Biochemist: Our target is an antibiotic biosynthesis monooxygenase from Pseudomonadota, possibly one domain of it: MFIRCAFFKGQVKPGMEQAFNRHVHETLVPLWTRFPGALEVRVLRQLESDVGDPELAMVLSIRYATREDIARALDSPVRYESREASKALFDMFDGTVFHTVFSADEFPLPAA

The starting design is a 77-residue minibinder: MSDEEIRRYAETALKYARQILKRYIQVAGEPGSEIYYEDIDWQLDFLFDWAEEIGAESLLEQGEEVLEKALAIFDAR

Predicted starting complex, target first:
């Protein structure tokens, strides 16, 4: 399976944490969860880092079955709508966004 | 945002678009490689908005050059 991440490298601007979180949860998440072929959407917020630098304000993680499903999602109307809606985040966030696709293996845990 | 901050964001988007294009050239035609075109398009859409906001004509021209090259690969598929 495959996971495509958007890394929001940087920091939420001082005093804008509530506005940033509100825009993410009220505007962007309803769009991201409608991406065709998406199997799971996670919004990750960094709490700490062993290198002492909170360089990742947020990571969007979307799981897909195939790379072709990713390509189909990226060519969808809802994906372009989410791109436009994401532009408002740069009023609240100081940094850059980049994307990475991972191949992912998933392993069942031993029975309890 | 200040014009200097916007210029820095635009320059970073251009840098990423160029890095992605280099990889796209290497993998053009492989199954799933159109993801690279979409990632270039994403960075360039932000670049064009930011560069237009501050009137940075050189950044617009450089972004258009990257887009032209990415489209040539995408359309040849």
């Amino acid at each position: 399976m495959f996971i495509r991440c958007a890394f929001f490298k940087g920091q939420v601007k001082p005093g804008m944490e509530q506005a940033f979180n509100r825009h993410v949860h009220e505007t962007l998440v309803p769009l991201w969860t409608r991406f065709p072929g998406a199997l799971e959407v996670r919004v990750l917020r960094q709490l700490e880092s062993d290198v002492g630098d909170p360089e990742l304000a947020m990571v969007l993680s979307i799981r897909y079955a195939t790379r072709e499903d990713i390509a189909r999602a990226l060519d969808s109307p809802v994906r372009y709508e989410s791109r436009e809606a994401s532009k408002a985040l740069f009023d609240m966030f100081d940094g850059t966004v980049f994307h990475t696709v991972f191949s992912a293996d998933e392993f069942p845990l031993p029975a309890a | 945002m200040s014009d200097e901050e916007i210029r820095r964001y635009a320059e970073t988007a251009l840098k990423y678009a160029r890095q992605i294009l280099k990889r796209y050239i290497q993998v053009a035609g492989e199954p799933g490689s159109e993801i690279y075109y979409e990632d270039i398009d994403w960075q360039l859409d932000f670049l064009f908005d930011w560069a237009e906001e501050i009137g940075a004509e050189s950044l617009l021209e450089q972004g258009e050059e990257v887009l032209e090259k990415a489209l040539a690969i995408f359309d040849a598929r």

How does it sit?

Structural biologist: All structures and binding outcomes here are computed, not measured. The binder's second helix supplies most of the interface, laying I35, W42, F46 and W50 against the target while its acidic side chains pair with target R4, R79, R83 and K87. From the first helix, Y9, T12 and Y16 meet a target strand.

Biochemist: The first trial makes E38K and D41N. Binder E38 pairs with target R79 and hydrogen-bonds to Y80, while binder D41 pairs with target R83. Stronger or weaker binding?

Structural biologist: Weaker, by prediction. The lysine finds target D75, but both arginine salt bridges and the Y80 bond disappear. Removing negative charge beside those arginines probably hurts, though neither substitution is tested alone.

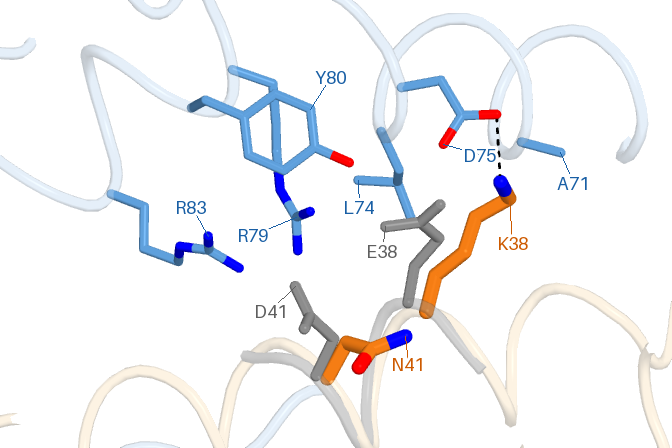
E38K and D41N near target D75, R79 and R83, with old side chains gray, new ones orange and target residues blue. Here and below, any dashes link polar atoms that lie close in one sampled model; some don't hold up in repeat predictions, and the text doesn't count them.

Biochemist: Back on the starting design, are G32S and E34Y bad news? The loop glycine grazes target R67, and the glutamate rests against target A71.

Structural biologist: No, the predicted news is neutral, so neither is kept. The serine hydrogen-bonds to target R67 and the tyrosine still meets A71. An added bond need not improve a design.

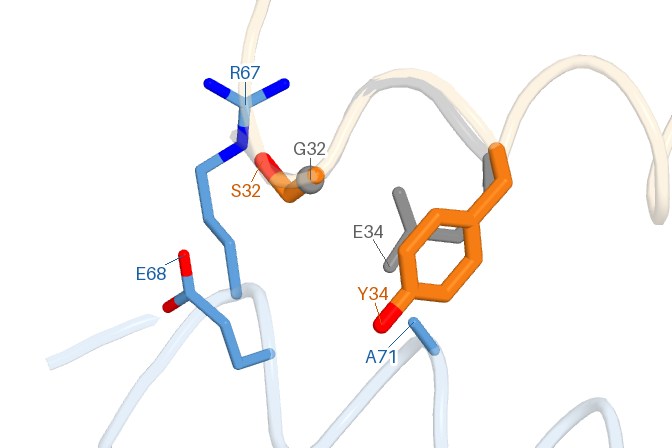
G32S and E34Y beside target R67, E68 and A71.

Biochemist: Would I35S with D45N mature affinity? The isoleucine nestles against target R67, I70 and A71, and the aspartate bridges target R83 and K87.

Structural biologist: No, predicted affinity erodes sharply, and the binder cannot be placed reliably. Losing a hydrophobic anchor, a charge, or both could be responsible.

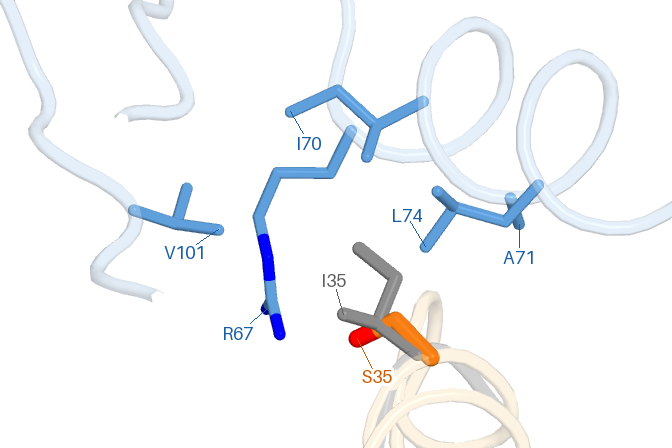
I35S laid onto the earlier design's pose, near target R67, I70 and A71.

Biochemist: Would you expect Y16N, Q43I and W50V to help engagement? The tyrosine contacts target T96 and F98, the glutamine hydrogen-bonds to target V97's backbone, and the tryptophan leans on target F90.

Structural biologist: No, they should hinder it badly. No dependable binding arrangement emerges. Shrinking two aromatics plausibly removes much of the buried surface, but I cannot apportion blame.

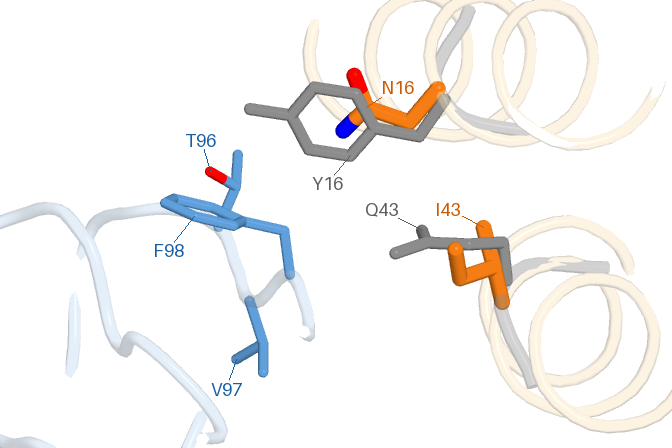
Y16N and Q43I laid onto the earlier design's pose, beside target T96, V97 and F98.

Biochemist: Is the P31R, Q43W, F46E variant stronger? The proline skims target R67 and E68, the glutamine holds that backbone bond, and the phenylalanine lies against target R83, K87 and F90.

Structural biologist: No, it is predicted to be far weaker, with uncertain placement. Putting a carboxylate where a nonpolar ring sits may be costly, as may the other substitutions.

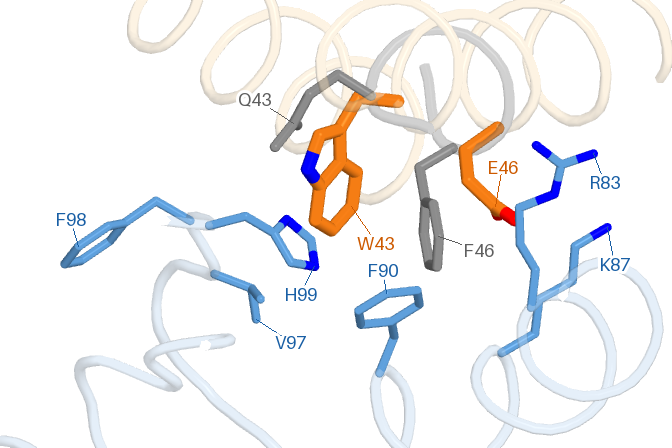
F46E and Q43W with target R83, K87, F90 and V97.

Biochemist: Take F46L alone, replacing that same ring. Stronger or weaker?

Structural biologist: Weaker, in the prediction. Leucine keeps target F90 but loses R83 and K87, and a new bond from binder Y9 to target G95's backbone does not compensate. The broader ring probably fills this space better.

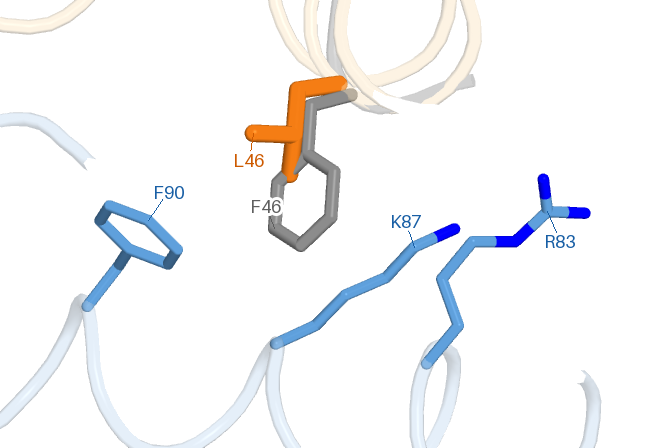
F46L beside target R83, K87 and F90.

Biochemist: Binder W42 sits against target R83, V97 and H99. Is W42Y bad news?

Structural biologist: No, it is computed to be neutral, and the starting design remains the running best. Tyrosine retains target R83 and H99 but loses V97, while binder E38 loses its backbone bond with target R79. A smaller aromatic seems sufficient.

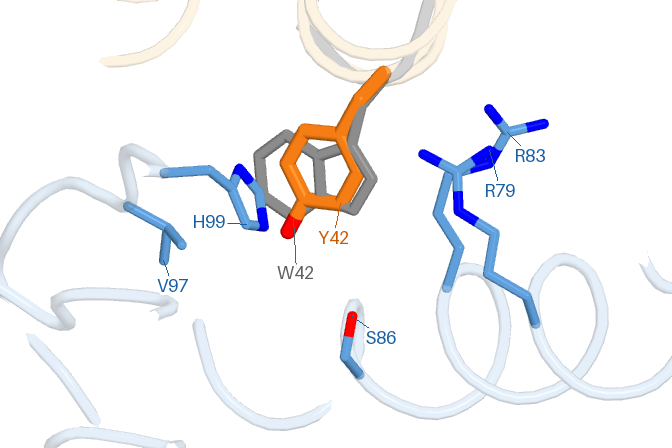
W42Y among target R83, V97 and H99.

Biochemist: Would Q43H mature affinity? It replaces the glutamine bonded to target V97's backbone.

Structural biologist: Yes, predicted affinity rises, and Q43H enters the running best. Histidine gives up that bond and only brushes target V97 and H99, so the contacts do not explain the gain.

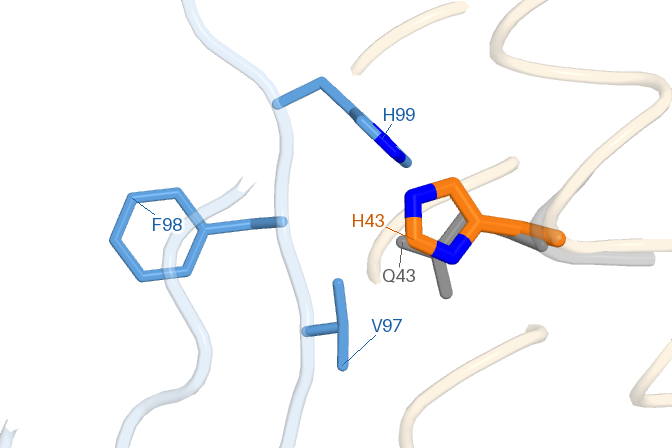
Q43H near target V97, F98 and H99.

Biochemist: On that background, would G32W and D39K help engagement? The glycine lightly touches target R67 and E68, and the aspartate forms a salt bridge with target R4.

Structural biologist: No, they are expected to hinder it severely, leaving no trustworthy placement. Lysine would plausibly repel target R4, although the bulky tryptophan may contribute.

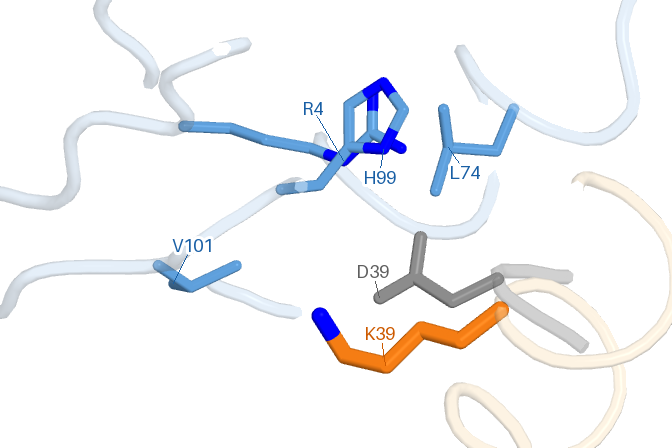
D39K with target R4, L74, H99 and V101.

Biochemist: Does W42F make a stronger binder? In the running best, that tryptophan contacts target R79, R83, V97 and H99.

Structural biologist: No, it is predicted to bind about as well, so tryptophan stays. Like tyrosine, phenylalanine keeps target R83 and H99, suggesting that those are the ring's important partners.

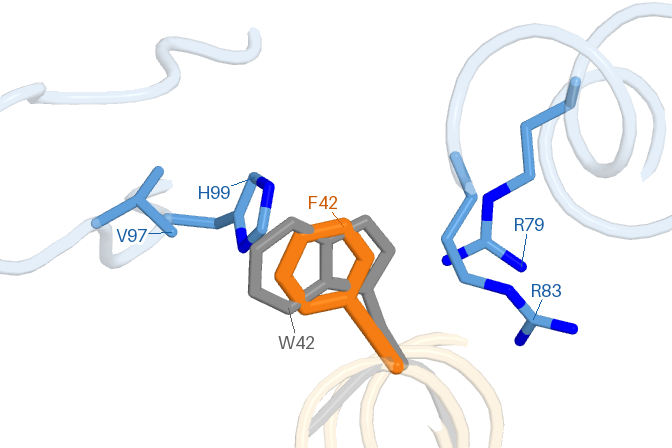
W42F among target R79, R83, V97 and H99.

Biochemist: Would E38D, D39N and D45T mature affinity? The original acids pair with target R79, with R4, and with R83 and K87, respectively.

Structural biologist: No, computed affinity falls steeply. Hydrogen bonds link these positions to the arginines, but their salt bridges vanish, and binder M1 and Y9 leave target F90. Neutral hydrogen bonding may be a poor replacement for charge pairing here.

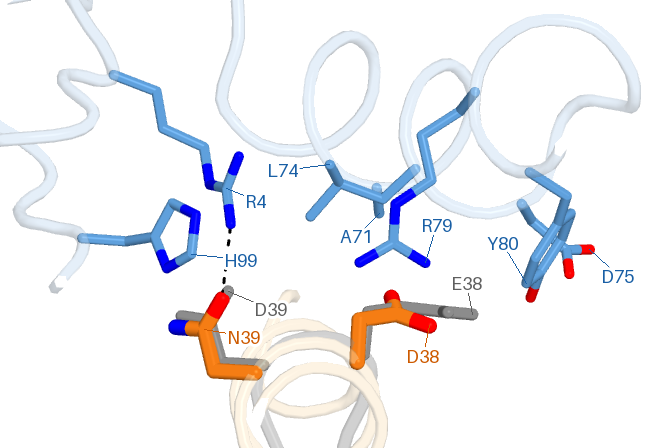
E38D and D39N near target R4, L74 and R79.

Biochemist: G32K with D39Y again replaces the glycine near target E68 and the aspartate paired with target R4. Stronger or weaker?

Structural biologist: Much weaker, as modelled. Lysine pairs with target E68 and tyrosine meets L74, but the R4 bridge goes, along with neighboring contacts to target R67 and A71. The new salt bridge apparently cannot cover those losses.

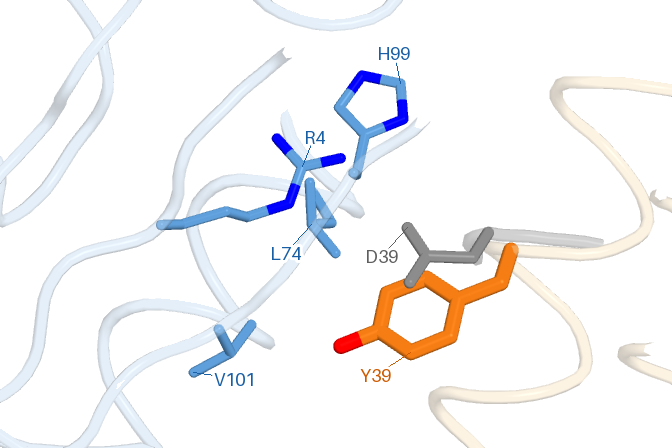
D39Y near target R4, L74 and H99.

Biochemist: Are E5H, E38N and D45E bad news? The original acids sit near like charges, target D94, D75 and E84 respectively, though the latter two acids on the binder also pair with target arginines.

Structural biologist: Yes, predicted binding suffers greatly. Histidine finds no steady partner, asparagine loses the salt bridge to target R79, and glutamate bridges target K87 but no longer R83. Side-chain length may matter at binder position 45, though this trial does not isolate it.

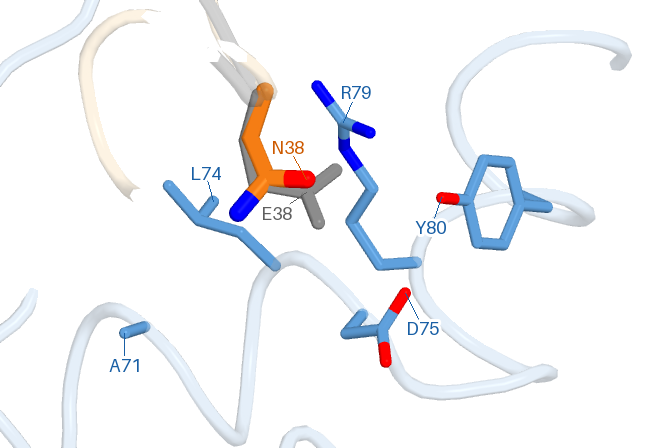
E38N beside target L74, D75, R79 and Y80.

Biochemist: Would G32N and E38Y help engagement? The glycine has little contact, while the glutamate lies against target L74 and D75 and bonds to R79 and Y80.

Structural biologist: Yes, they are predicted to help, and both join the running best. Asparagine settles against target R67 and E68. Tyrosine keeps target L74, D75 and the backbone bond with R79, giving up the salt bridge and the Y80 bond. Covering that patch without repelling D75 may help, as may the closer loop contact.

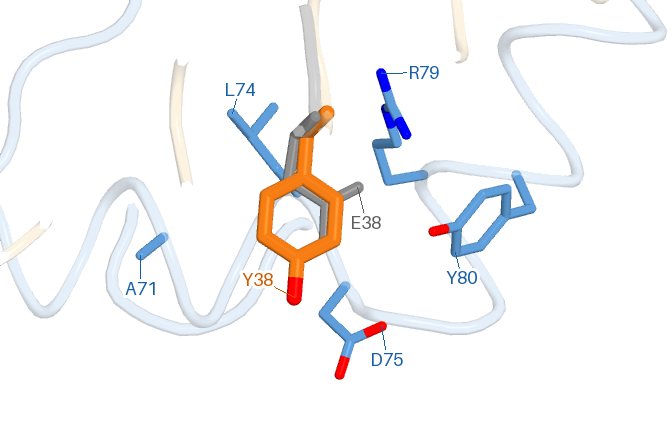
E38Y beside target L74, D75, R79 and Y80.

Biochemist: Is the D39A, D45N, F46L variant stronger? The aspartates still pair with target R4, R83 and K87, and the ring meets target R83, K87 and F90.

Structural biologist: No, it is far weaker by prediction. Alanine loses target R4, asparagine trades salt bridges for hydrogen bonds to target R83, E84 and K87, and leucine loses R83. Together these losses probably outweigh a new bridge from binder D41 to target R79.

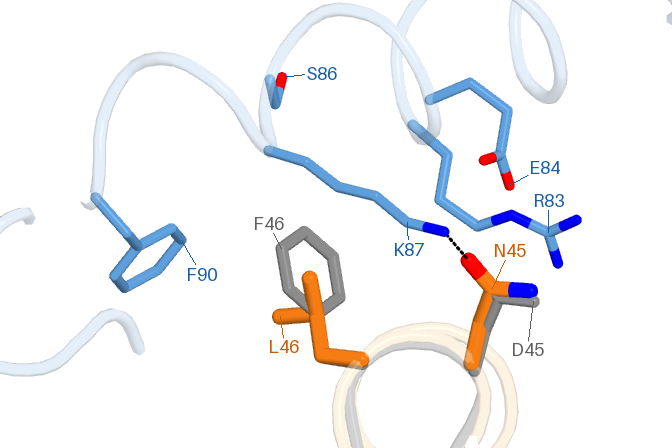
D45N and F46L near target R83, E84, K87 and F90.

Biochemist: Consider Y9K, D41E and W42F. The tyrosine touches target F90 and bonds to F93 and D94, the aspartate pairs with target R83, and the tryptophan meets target R83, V97 and H99. Stronger or weaker?

Structural biologist: Stronger, by prediction, and all three are carried forward. Lysine lies against target F90 and bonds to the backbones of F90 and F93. Glutamate reaches target R79, Y80 and R83, while phenylalanine keeps R83 and H99. Since W42F alone is neutral on an earlier background, the gain probably comes from one or both of the others.

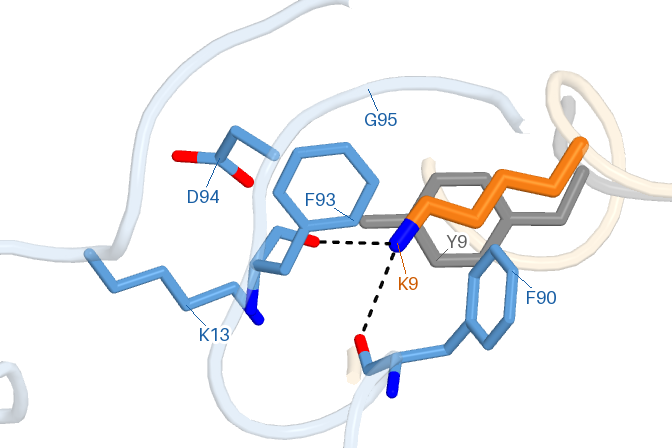
Y9K near target F90, F93 and D94.

Biochemist: Are D39W and H43Y bad news? The aspartate pairs with target R4, and the histidine skims target V97, F98 and H99.

Structural biologist: Yes, modelled binding suffers heavily. Tryptophan reaches target H99 and V101, and tyrosine bonds to V97's backbone, but the R4 bridge disappears and binder T12, P31 and N32 lose contacts. Losing that charge pair is again a likely cause.

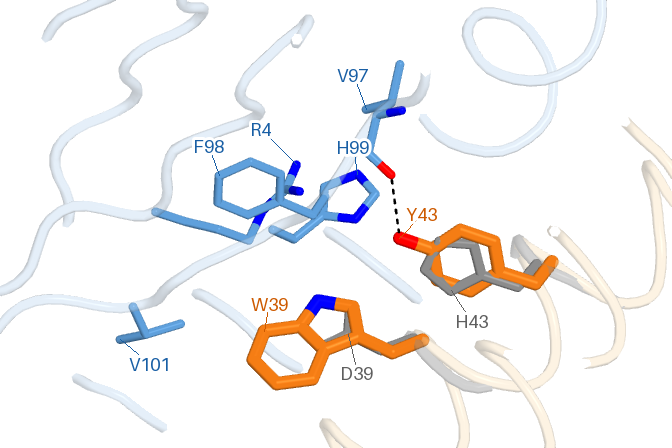
D39W and H43Y with target R4, V97, H99 and V101.

Biochemist: Which design comes out best overall?

Structural biologist: The one carrying Y9K, G32N, E38Y, D41E, W42F and Q43H. It has a confidently modelled interface and is predicted to bind far better than the start: MSDEEIRRKAETALKYARQILKRYIQVAGEPNSEIYYYDIEFHLDFLFDWAEEIGAESLLEQGEEVLEKALAIFDAR

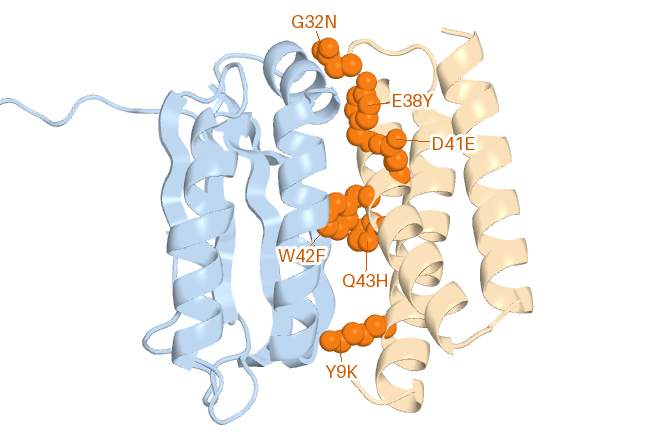
The whole final complex, with the target pale blue, the binder pale orange and side chains that differ from the start as orange spheres.

Biochemist: What does this target want from a binder?

Structural biologist: The predictions favor a helix that offers acids to the target's basic residues, with nonpolar side chains alongside. On the binder, that means aspartate at 39 for target R4, glutamate at 41 for target R79 and R83, and aspartate at 45 for target R83 and K87. Binder position 46 prefers phenylalanine to leucine, 42 accepts any of the three aromatics tried, and 43 prefers histidine to glutamine.

With less certainty, because they change only in groups, the predictions favor hydrophobic I35, aromatic Y16, Y38 and W50, and polar K9 and N32 on the binder. They argue against shrinking the nonpolar anchors or replacing binder D39 or D45. Every variant that alters either aspartate fares far worse, even when it gains new contacts, though each also carries other substitutions.